# Minibinder mutations against an SRPBCC family protein

The target was an SRPBCC family protein from an Actinomycetes bacterium.

Target sequence: MTRVQRRRVVNASQAQVWETAGDLRRLSRWWPRVVRVESIDASGFTEVLRTDRGRNLRADHVLEEVDPGRLWRARQTLDDGPFASIFALSVKWVALEPAADGSTAVTVGIERRLRGRARLGGLLLRRAVRRQVSEALDALVASLATDR

Starting minibinder: ERLVVIVTVRRGRRVYRRRAPVRQTDGSYHAVVDVGMPRAGRIRVTLRYAGRPYRFTVRFRARRPGRYTVNVALADARDNFALAVRVVRVRVR

Predicted structure:
């Protein structure tokens, strides 16, 4: 099991951060490899991911929790999809907490568990997940600075 | 803004969904959402949005034993965008 999260304090209010981080329609602005989000409804959404070879993959998710202004958590639906042979679990979340002087602490997290022989790549998975979490946070912080 | 509650009940691959308007009563917001015949249980969920509680009662039919996942979402009526979500997991003997 690989669970990684990173925390960053940003000089923006929680409401300001949530306008981007909490709006799944804007996930493609800052989450790595997400080209767009489709089929958003009350229970879930589909990410369209772009591979290095330019192929699009669809990753379906169910929302497990949305606490507006504070948290969302989504679990990837793995049934007969392209990721089912690789992952036994794939979950991600964003959490916001107040920090000093009206700033906001932003946490981005990913938890993944490999299935079958894919478990032999656990160290590589951990490295990739750390990279994804850091890239997501960096991009979110950058987008907040641009939007002011 | 117009709000709806959307309840999605899952057991394995079976999915059942209902959408209902959110009604205000006594300074709070309330909806009762029926998912099938009222028989096996009643779930009460409070979602908070924009500083206000939204209380929902979900009555659902569980004709078969199993593990059920009940997603309760407060959503924007225009596009069903989820504004607040809770999941309750229920095992029916």
């Amino acid at each position: 099991m690989t669970r990684v999260q990173r925390r960053r304090v940003v000089n923006a209010s929680q409401a300001q951060v949530w306008e981007t981080a909490g709006d799944l329609r804007r996930l493609s602005r800052w989450w790595p490899r997400v080209v767009r989000v489709e089929s958003i409804d009350a229970s879930g959404f589909t990410e369209v991911l772009r591979t290095d070879r330019g192929r699009n993959l669809r990753a379906d998710h169910v929302l497990e929790e949305v606490d507006p202004g504070r948290l969302w958590r989504a679990r990837q639906t793995l049934d007969d999809g392209p990721f089912a042979s690789i992952f036994a679990l794939s979950v991600k979340w964003v959490a916001l907490e107040p920090a000093a002087d009206g700033s906001t602490a932003v946490t981005v997290g990913i938890e993944r568990r490999l299935r079958g022989r894919a478990r032999l790549g656990g160290l590589l998975l951990r490295r990739a997940v750390r990279r994804q979490v850091s890239e997501a946070l960096d991009a979110l912080v950058a987008s907040l600075a641009t939007d002011r | 803004e117009r709000l709806v509650v959307i309840v999605t009940v899952r057991r394995g691959r079976r999915v059942y969904r209902r959408r209902a308007p959110v009604r205000q009563t006594d300074g709070s917001y309330h909806a009762v959402v029926d998912v099938g015949m009222p028989r096996a249980g009643r779930i009460r969920v409070t979602l908070r949005y924009a500083g206000r509680p939204y209380r929902f009662t979900v009555r659902f039919r569980a004709r078969r034993p199993g593990r059920y996942t009940v997603n309760v979402a407060l959503a924007d009526a225009r596009d069903n965008f989820a504004l607040a979500v809770r999941v309750v997991r229920v095992r029916v003997r």

All structures and binding outcomes described here were computed predictions, not experimental measurements.

## Trial 1: A73Y/F81H

A73Y/F81H was predicted to weaken binding relative to the starting design, which remained the parent. The mutations put a large ring on binder strand 7 and a more polar one in a loop. Neither design had a reliable placement on the target, so there were no contacts to explain the difference.

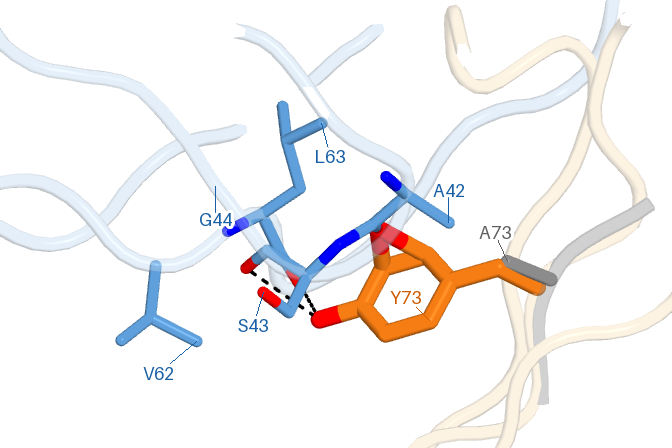
A73Y near target Ala42, Ser43 and Leu63, with the old side chain gray, the new one orange and target residues blue. Only one of the repeated predictions is pictured each time, with dashes for its possible hydrogen bonds; the text goes by what most predictions agree on, which may be fewer bonds.

## Trial 2: V87L

V87L was predicted to strengthen binding greatly, and the variant became the parent. The binder now took up a defined position, with Leu87 on strand 8 resting against target Glu64 and their backbones hydrogen bonded. Valine can make the same backbone bond, so the benefit presumably came from side-chain shape. Leucine reaches farther and may have fitted better against the nonpolar part of the glutamate, helping the binder and target strands to pair.

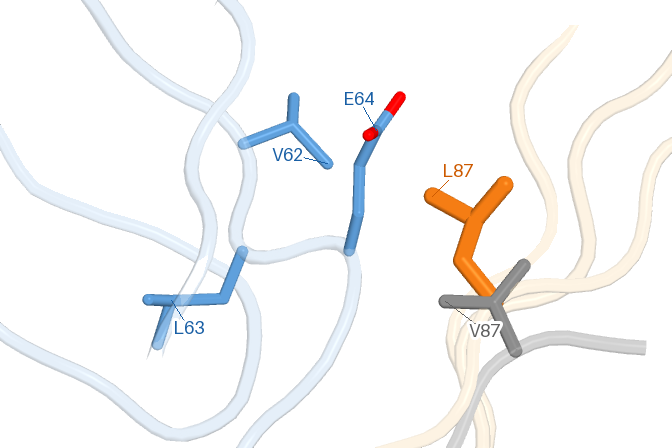
V87L beside target Val62, Leu63 and Glu64.

## Trial 3: R13E/A84R/R89K

The R13E/A84R/R89K variant was expected to be a much weaker binder and was dropped. In the parent, binder Arg13 formed a salt bridge from a loop to target Asp80. On strand 8, Ala84 lay against target Pro68, and Arg89 paired with target Glu64 despite sitting near target Arg75. The variant had no dependable placement. Charge repulsion at position 13 or crowding at 84 could have been responsible, but neither was tested alone.

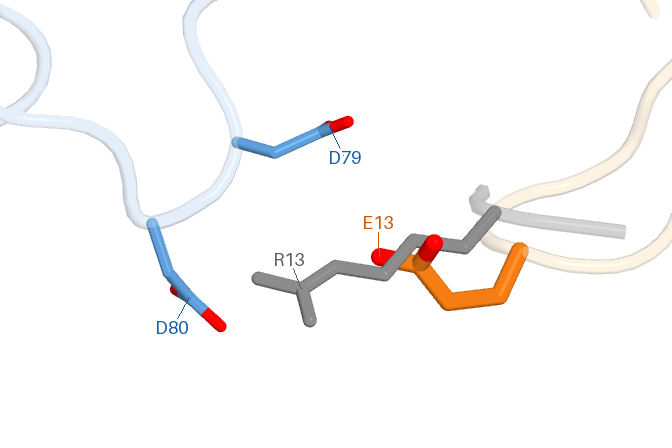
R13E near target Asp79 and Asp80, with the variant overlaid on the parent's pose.

## Trial 4: R10K/A82Q/A84G

R10K/A82Q/A84G was predicted to be very harmful, so the parent was kept. Binder Arg10 on strand 1 had only grazed target Val62, whereas loop residue Ala82 sat against target Ala42 and binder Ala84 against target Pro68. No clear binding arrangement remained. Glutamine may have been too large for its site, while glycine removed a contacting methyl group and generally makes a strand less stable.

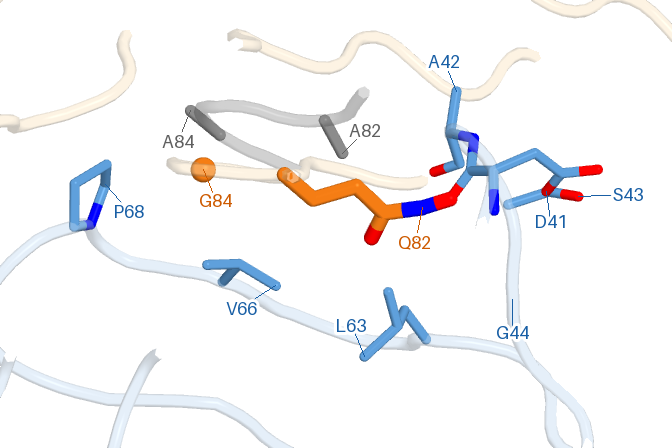
A82Q and A84G with target residues including Ala42, Val66 and Pro68.

## Trial 5: R17N/R48Y/L87R

With R17N/R48Y/L87R, the design was predicted to bind far worse and was discarded. Binder Arg17 on strand 2 had formed a salt bridge with target Asp41 and a hydrogen bond with target Ser43, while Arg48 on strand 5 just reached target Pro68. The variant could not be placed reliably. Losing binder Leu87 beside target Glu64 was a plausible cause given trial 2, though the other mutations may have contributed.

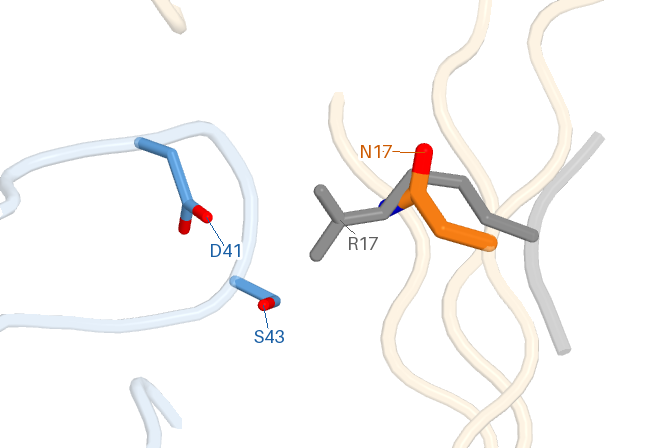
R17N beside target Asp41 and Ser43, superimposed on the parent's pose.

## Trial 6: V4I/R48T/L87A

V4I/R48T/L87A was predicted to weaken binding sharply and was not carried forward. Binder position 4 on strand 1 still had no consistent contact, and Thr48 brushed target Pro68 as arginine had. Binder Ala87 still touched target Glu64 and kept the backbone hydrogen bond. These similar contacts did not explain the loss, although alanine's smaller nonpolar surface may have mattered.

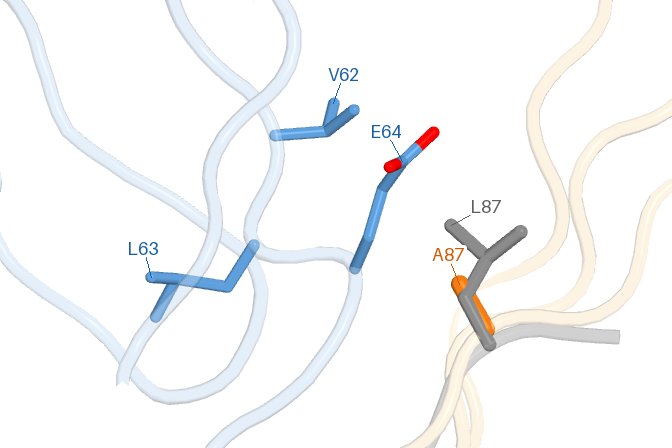
L87A next to target Val62, Leu63 and Glu64.

## Trial 7: V22I/Y49F

V22I/Y49F was predicted to be helpful, and both mutations entered the parent. Binder loop position 22 had no persistent target contact before or after. On strand 5, Phe49 lay against target Pro68 just as tyrosine had. Aromatic rings suit the nonpolar face of proline, but the unchanged contacts left it unclear whether the gain came from removing the hydroxyl or from an indirect effect of Ile22.

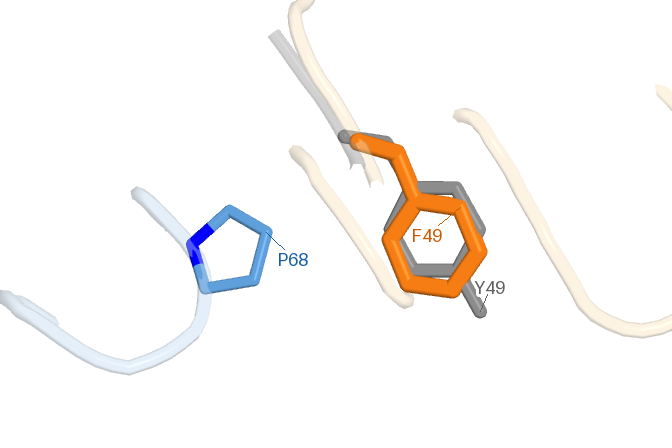
Y49F beside target Pro68.

## Trial 8: R48K/L83R/R86Y

The R48K/L83R/R86Y variant was predicted to bind much worse, leaving the parent unchanged. The replaced binder residues had made only glancing contacts: Arg48 with target Pro68, Leu83 with target Val66 and Pro68, and Arg86 with target Glu64 and Glu65. Even so, the variant lost its defined position. Such light contacts hardly accounted for this, and the mutations at 83 and 86 may instead have disturbed strand 8 itself.

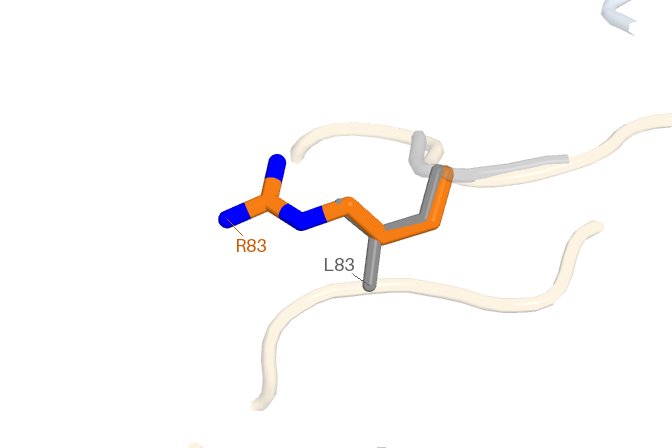
L83R overlaid on the parent's pose, with no target residue near enough to draw.

## Trial 9: F49W/A75L/F81L

F49W/A75L/F81L was predicted to weaken binding and was set aside. Binder Trp49 stayed against target Pro68, and Leu75 on strand 7 made fuller contact with target Ala42 than alanine had. However, binder Leu81 only skimmed target Arg25 and Ile40, where phenylalanine had nestled, and the backbone hydrogen bond from binder Asn80 to target Ala42 disappeared. A looser fit of this loop may have outweighed the added contact.

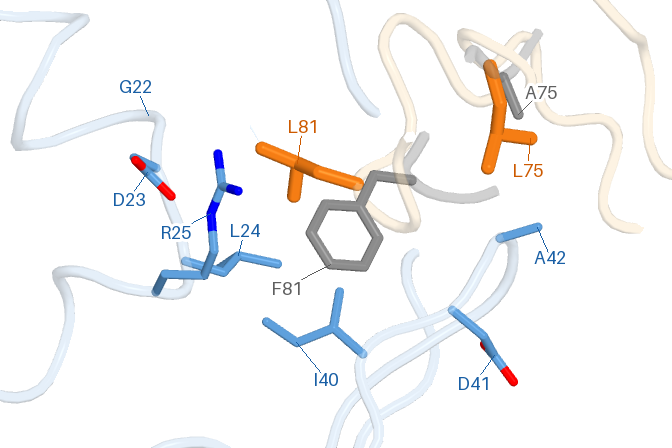
F81L and A75L with target residues including Arg25, Ile40 and Ala42.

## Trial 10: A84T

A84T alone was predicted to be very harmful, and the parent retained alanine. Binder Ala84 had sat against target Pro68, but with threonine no reliable complex emerged. Threonine is normally comfortable in a strand, so its added bulk or polarity next to the proline was the likelier problem. This also fitted the earlier loss with Arg84, while the Gly84 variant hinted that smaller was not necessarily better.

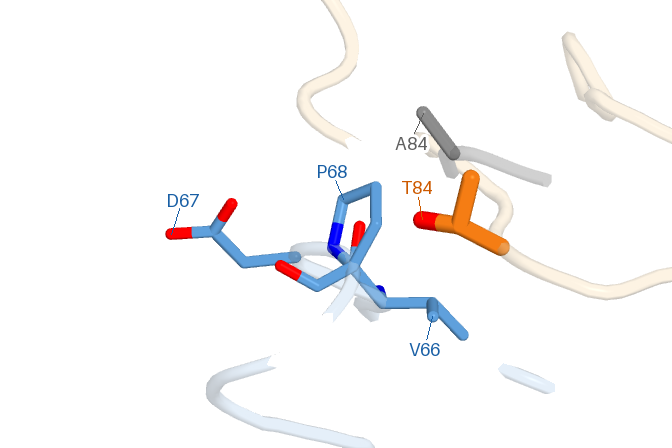
A84T near target Val66, Asp67 and Pro68.

## Trial 11: V85E/L87V

V85E/L87V was expected to give a far weaker binder and was rejected. Binder Val85 had fitted against target Leu63, Glu65 and Val66, sharing a backbone hydrogen bond with Val66. The variant had no settled position. Glutamate probably suited this partly nonpolar, partly acidic surface poorly. However, L87V also undid the mutation from trial 2 beside target Glu64, which might have been enough by itself.

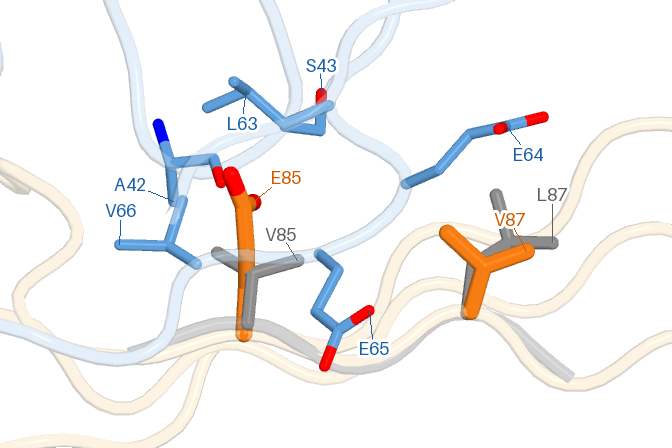
V85E and L87V laid onto the parent's pose, near target Leu63, Glu64, Glu65 and Val66.

## Trial 12: R17W/F81M

The R17W/F81M variant was predicted to bind better and became the parent. Binder Trp17 gave up arginine's salt bridge to target Asp41 and hydrogen bond to target Ser43, with no lasting contact in return. Binder Met81 stayed against target Ile40 but no longer against target Arg25. The contacts did not explain the gain, though they suggested that the polar links from position 17 were dispensable in this design.

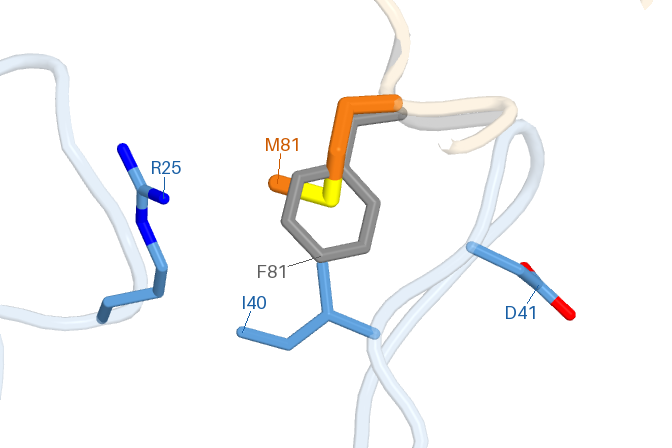
F81M beside target Arg25, Ile40 and Asp41.

## Trial 13: A84I/R86H

A84I/R86H was predicted to weaken binding greatly and was not kept. In this parent, binder Arg86 lay along target Glu65 and formed salt bridges with it and target Asp67, while binder Ala84 still met target Pro68. The variant's placement was uncertain. Histidine, shorter and mostly neutral, would be a poor substitute in those bridges, and isoleucine may have crowded the proline as proposed for threonine.

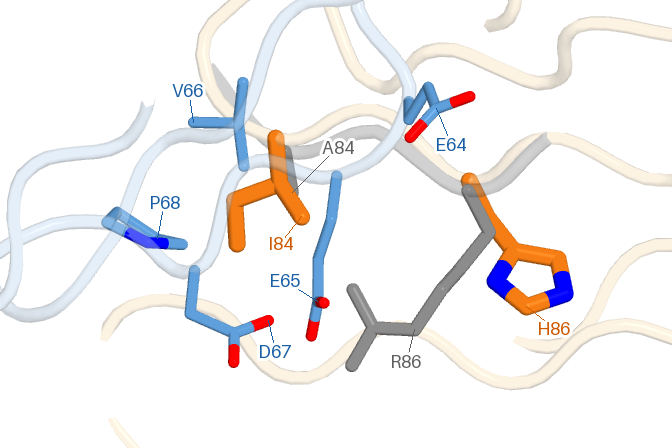
R86H and A84I superimposed on the parent's pose, along target Glu64 through Pro68.

## Trial 14: W17R/N80D/M81Y

W17R/N80D/M81Y was predicted to strengthen binding, and this variant took over as parent. Binder Arg17 recovered its links to target Asp41 and Ser43, and binder Asp80 kept asparagine's backbone hydrogen bond with target Ala42. Where methionine had leaned only on target Ile40, Tyr81 also lay against target Arg25 and hydrogen bonded to the backbone of target Leu24. A ring with a polar tip appeared well suited to this site, although its share of the gain was not isolated.

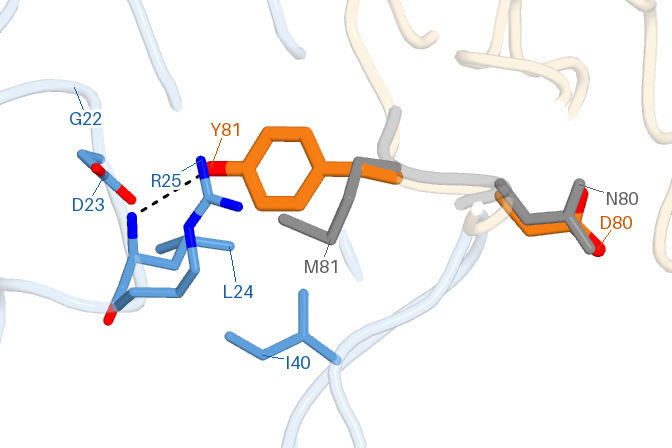
M81Y and N80D with target residues including Leu24, Arg25 and Ile40.

## Trial 15: N71F

With N71F, the design was expected to be a much weaker binder, so the parent stood. Binder Asn71 on strand 7 had rested against target Ser43 and hydrogen bonded to the backbone of target Leu63. Phenylalanine left the binder without a convincing placement. Its side chain cannot make that bond and was probably too bulky for the space between these target segments.

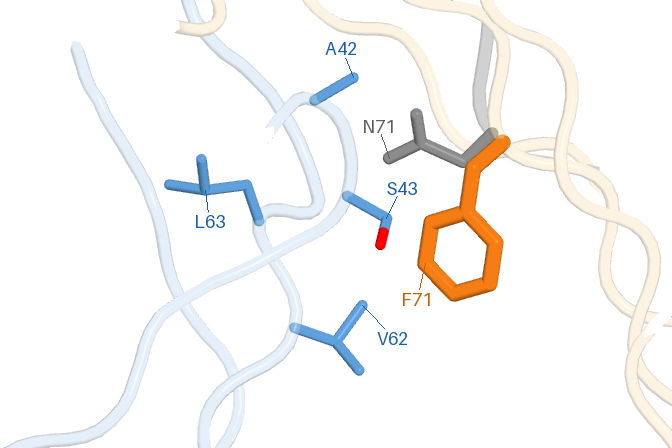
N71F among target Ala42, Ser43, Val62 and Leu63.

## Trial 16: D80E/R86Y

D80E/R86Y was predicted to be strongly harmful and was dropped. Binder Asp80 had bonded to target Ala42 through its backbone, and binder Arg86 only brushed target Glu64 in this parent. Those contacts did little to explain why the variant lacked a clear position. R86Y had also been part of trial 8, which cast suspicion on tyrosine there, but it was never tried alone.

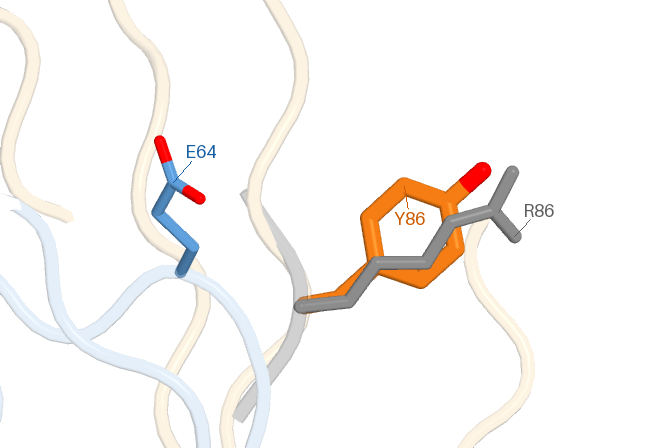
R86Y near target Glu64, with the variant overlaid on the parent's pose.

## Trial 17: D80R/L87G

The D80R/L87G variant was predicted to bind far worse and was not adopted. Binder Arg80 and Gly87 preserved the backbone hydrogen bonds to target Ala42 and Glu64, respectively, and binder Arg86 gained a salt bridge with target Glu65. What disappeared was leucine's side-chain contact with Glu64. That loss and glycine's flexibility offered a likely explanation, though the charge reversal at position 80 could also have contributed.

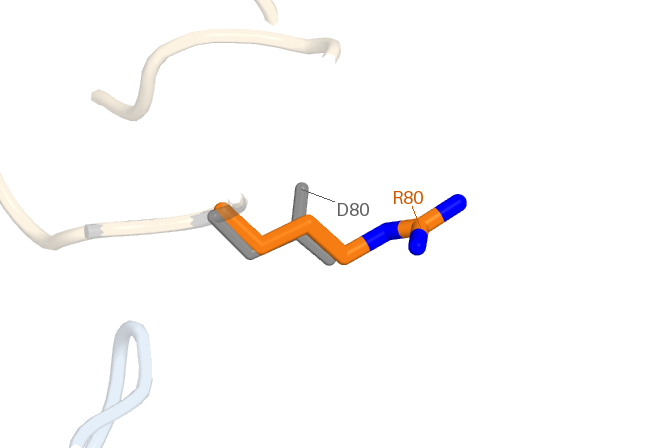
D80R, with no target residue close enough to be shown.

## Trial 18: A73F

A73F was predicted to weaken binding severely, and the parent was retained. Binder Ala73 on strand 7 had sat directly against target Ala42, and the variant could no longer be positioned with confidence. A close fit between two alanines probably left no room for a ring. The Tyr73 variant in trial 1 was consistent with this, though it carried a second mutation and had no defined interface.

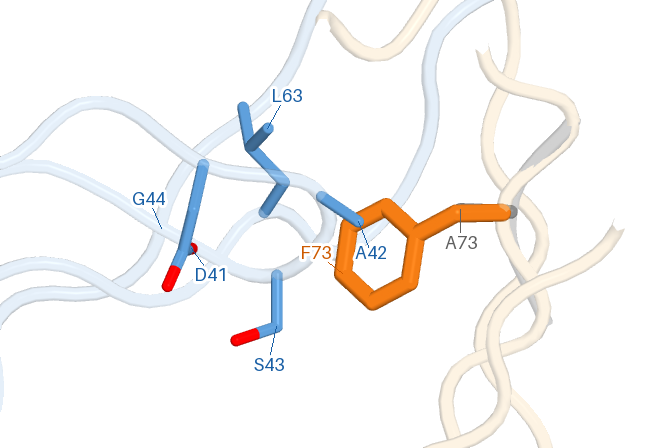
A73F laid onto the parent's pose, near target Ala42, Ser43 and Leu63.

## The final design: V22I/Y49F/N80D/F81Y/V87L

The best design overall came from trial 14. It had a confidently modelled interface and was predicted to bind far better than the starting design.

Final sequence: ERLVVIVTVRRGRRVYRRRAPIRQTDGSYHAVVDVGMPRAGRIRVTLRFAGRPYRFTVRFRARRPGRYTVNVALADARDDYALAVRLVRVRVR

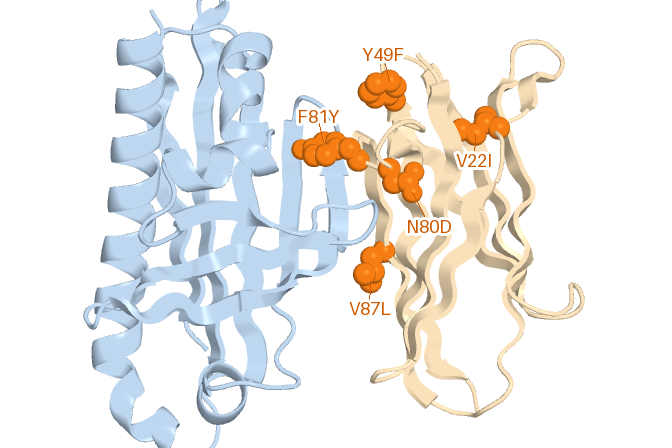
The whole final complex, with the target pale blue, the binder pale orange and side chains that differ from the start as orange spheres.

## What the predictions favored for this target

The predictions favored pairing binder strand 8 with the target strand from Leu63 to Val66. Binder Val85 and Leu87 combined backbone hydrogen bonds with side-chain contact, and Arg89 added a salt bridge to target Glu64. Leucine at 87 was the only gain traced to a single mutation, and every variant that replaced it was predicted to bind much worse, even when the backbone bond survived.

Small binder side chains were favored against target Ala42 and Pro68, with alanine at 73 and 84 and, less certainly, at 82. Binder Asn71 supplied a compact polar link to the backbone of target Leu63. The final design placed aromatic rings at 49, against target Pro68, and at 81, where tyrosine met target Leu24, Arg25 and Ile40, although both arrived with other mutations and methionine was also accommodated at 81. Binder Ile6, Thr8, Arg10 and Arg17 completed the contact with the target loop from Asp41 to Ser43.

The clearest mutations to avoid were A84T, N71F and A73F, each predicted to be very harmful alone. Glutamate at 85 and tyrosine at 86 were suspect only from combined mutations. Salt bridges were a poor guide, since one improved variant lost one and a much poorer variant gained one. Overall, the predictions favored a close side-chain fit around the paired strands over added bulk or charge.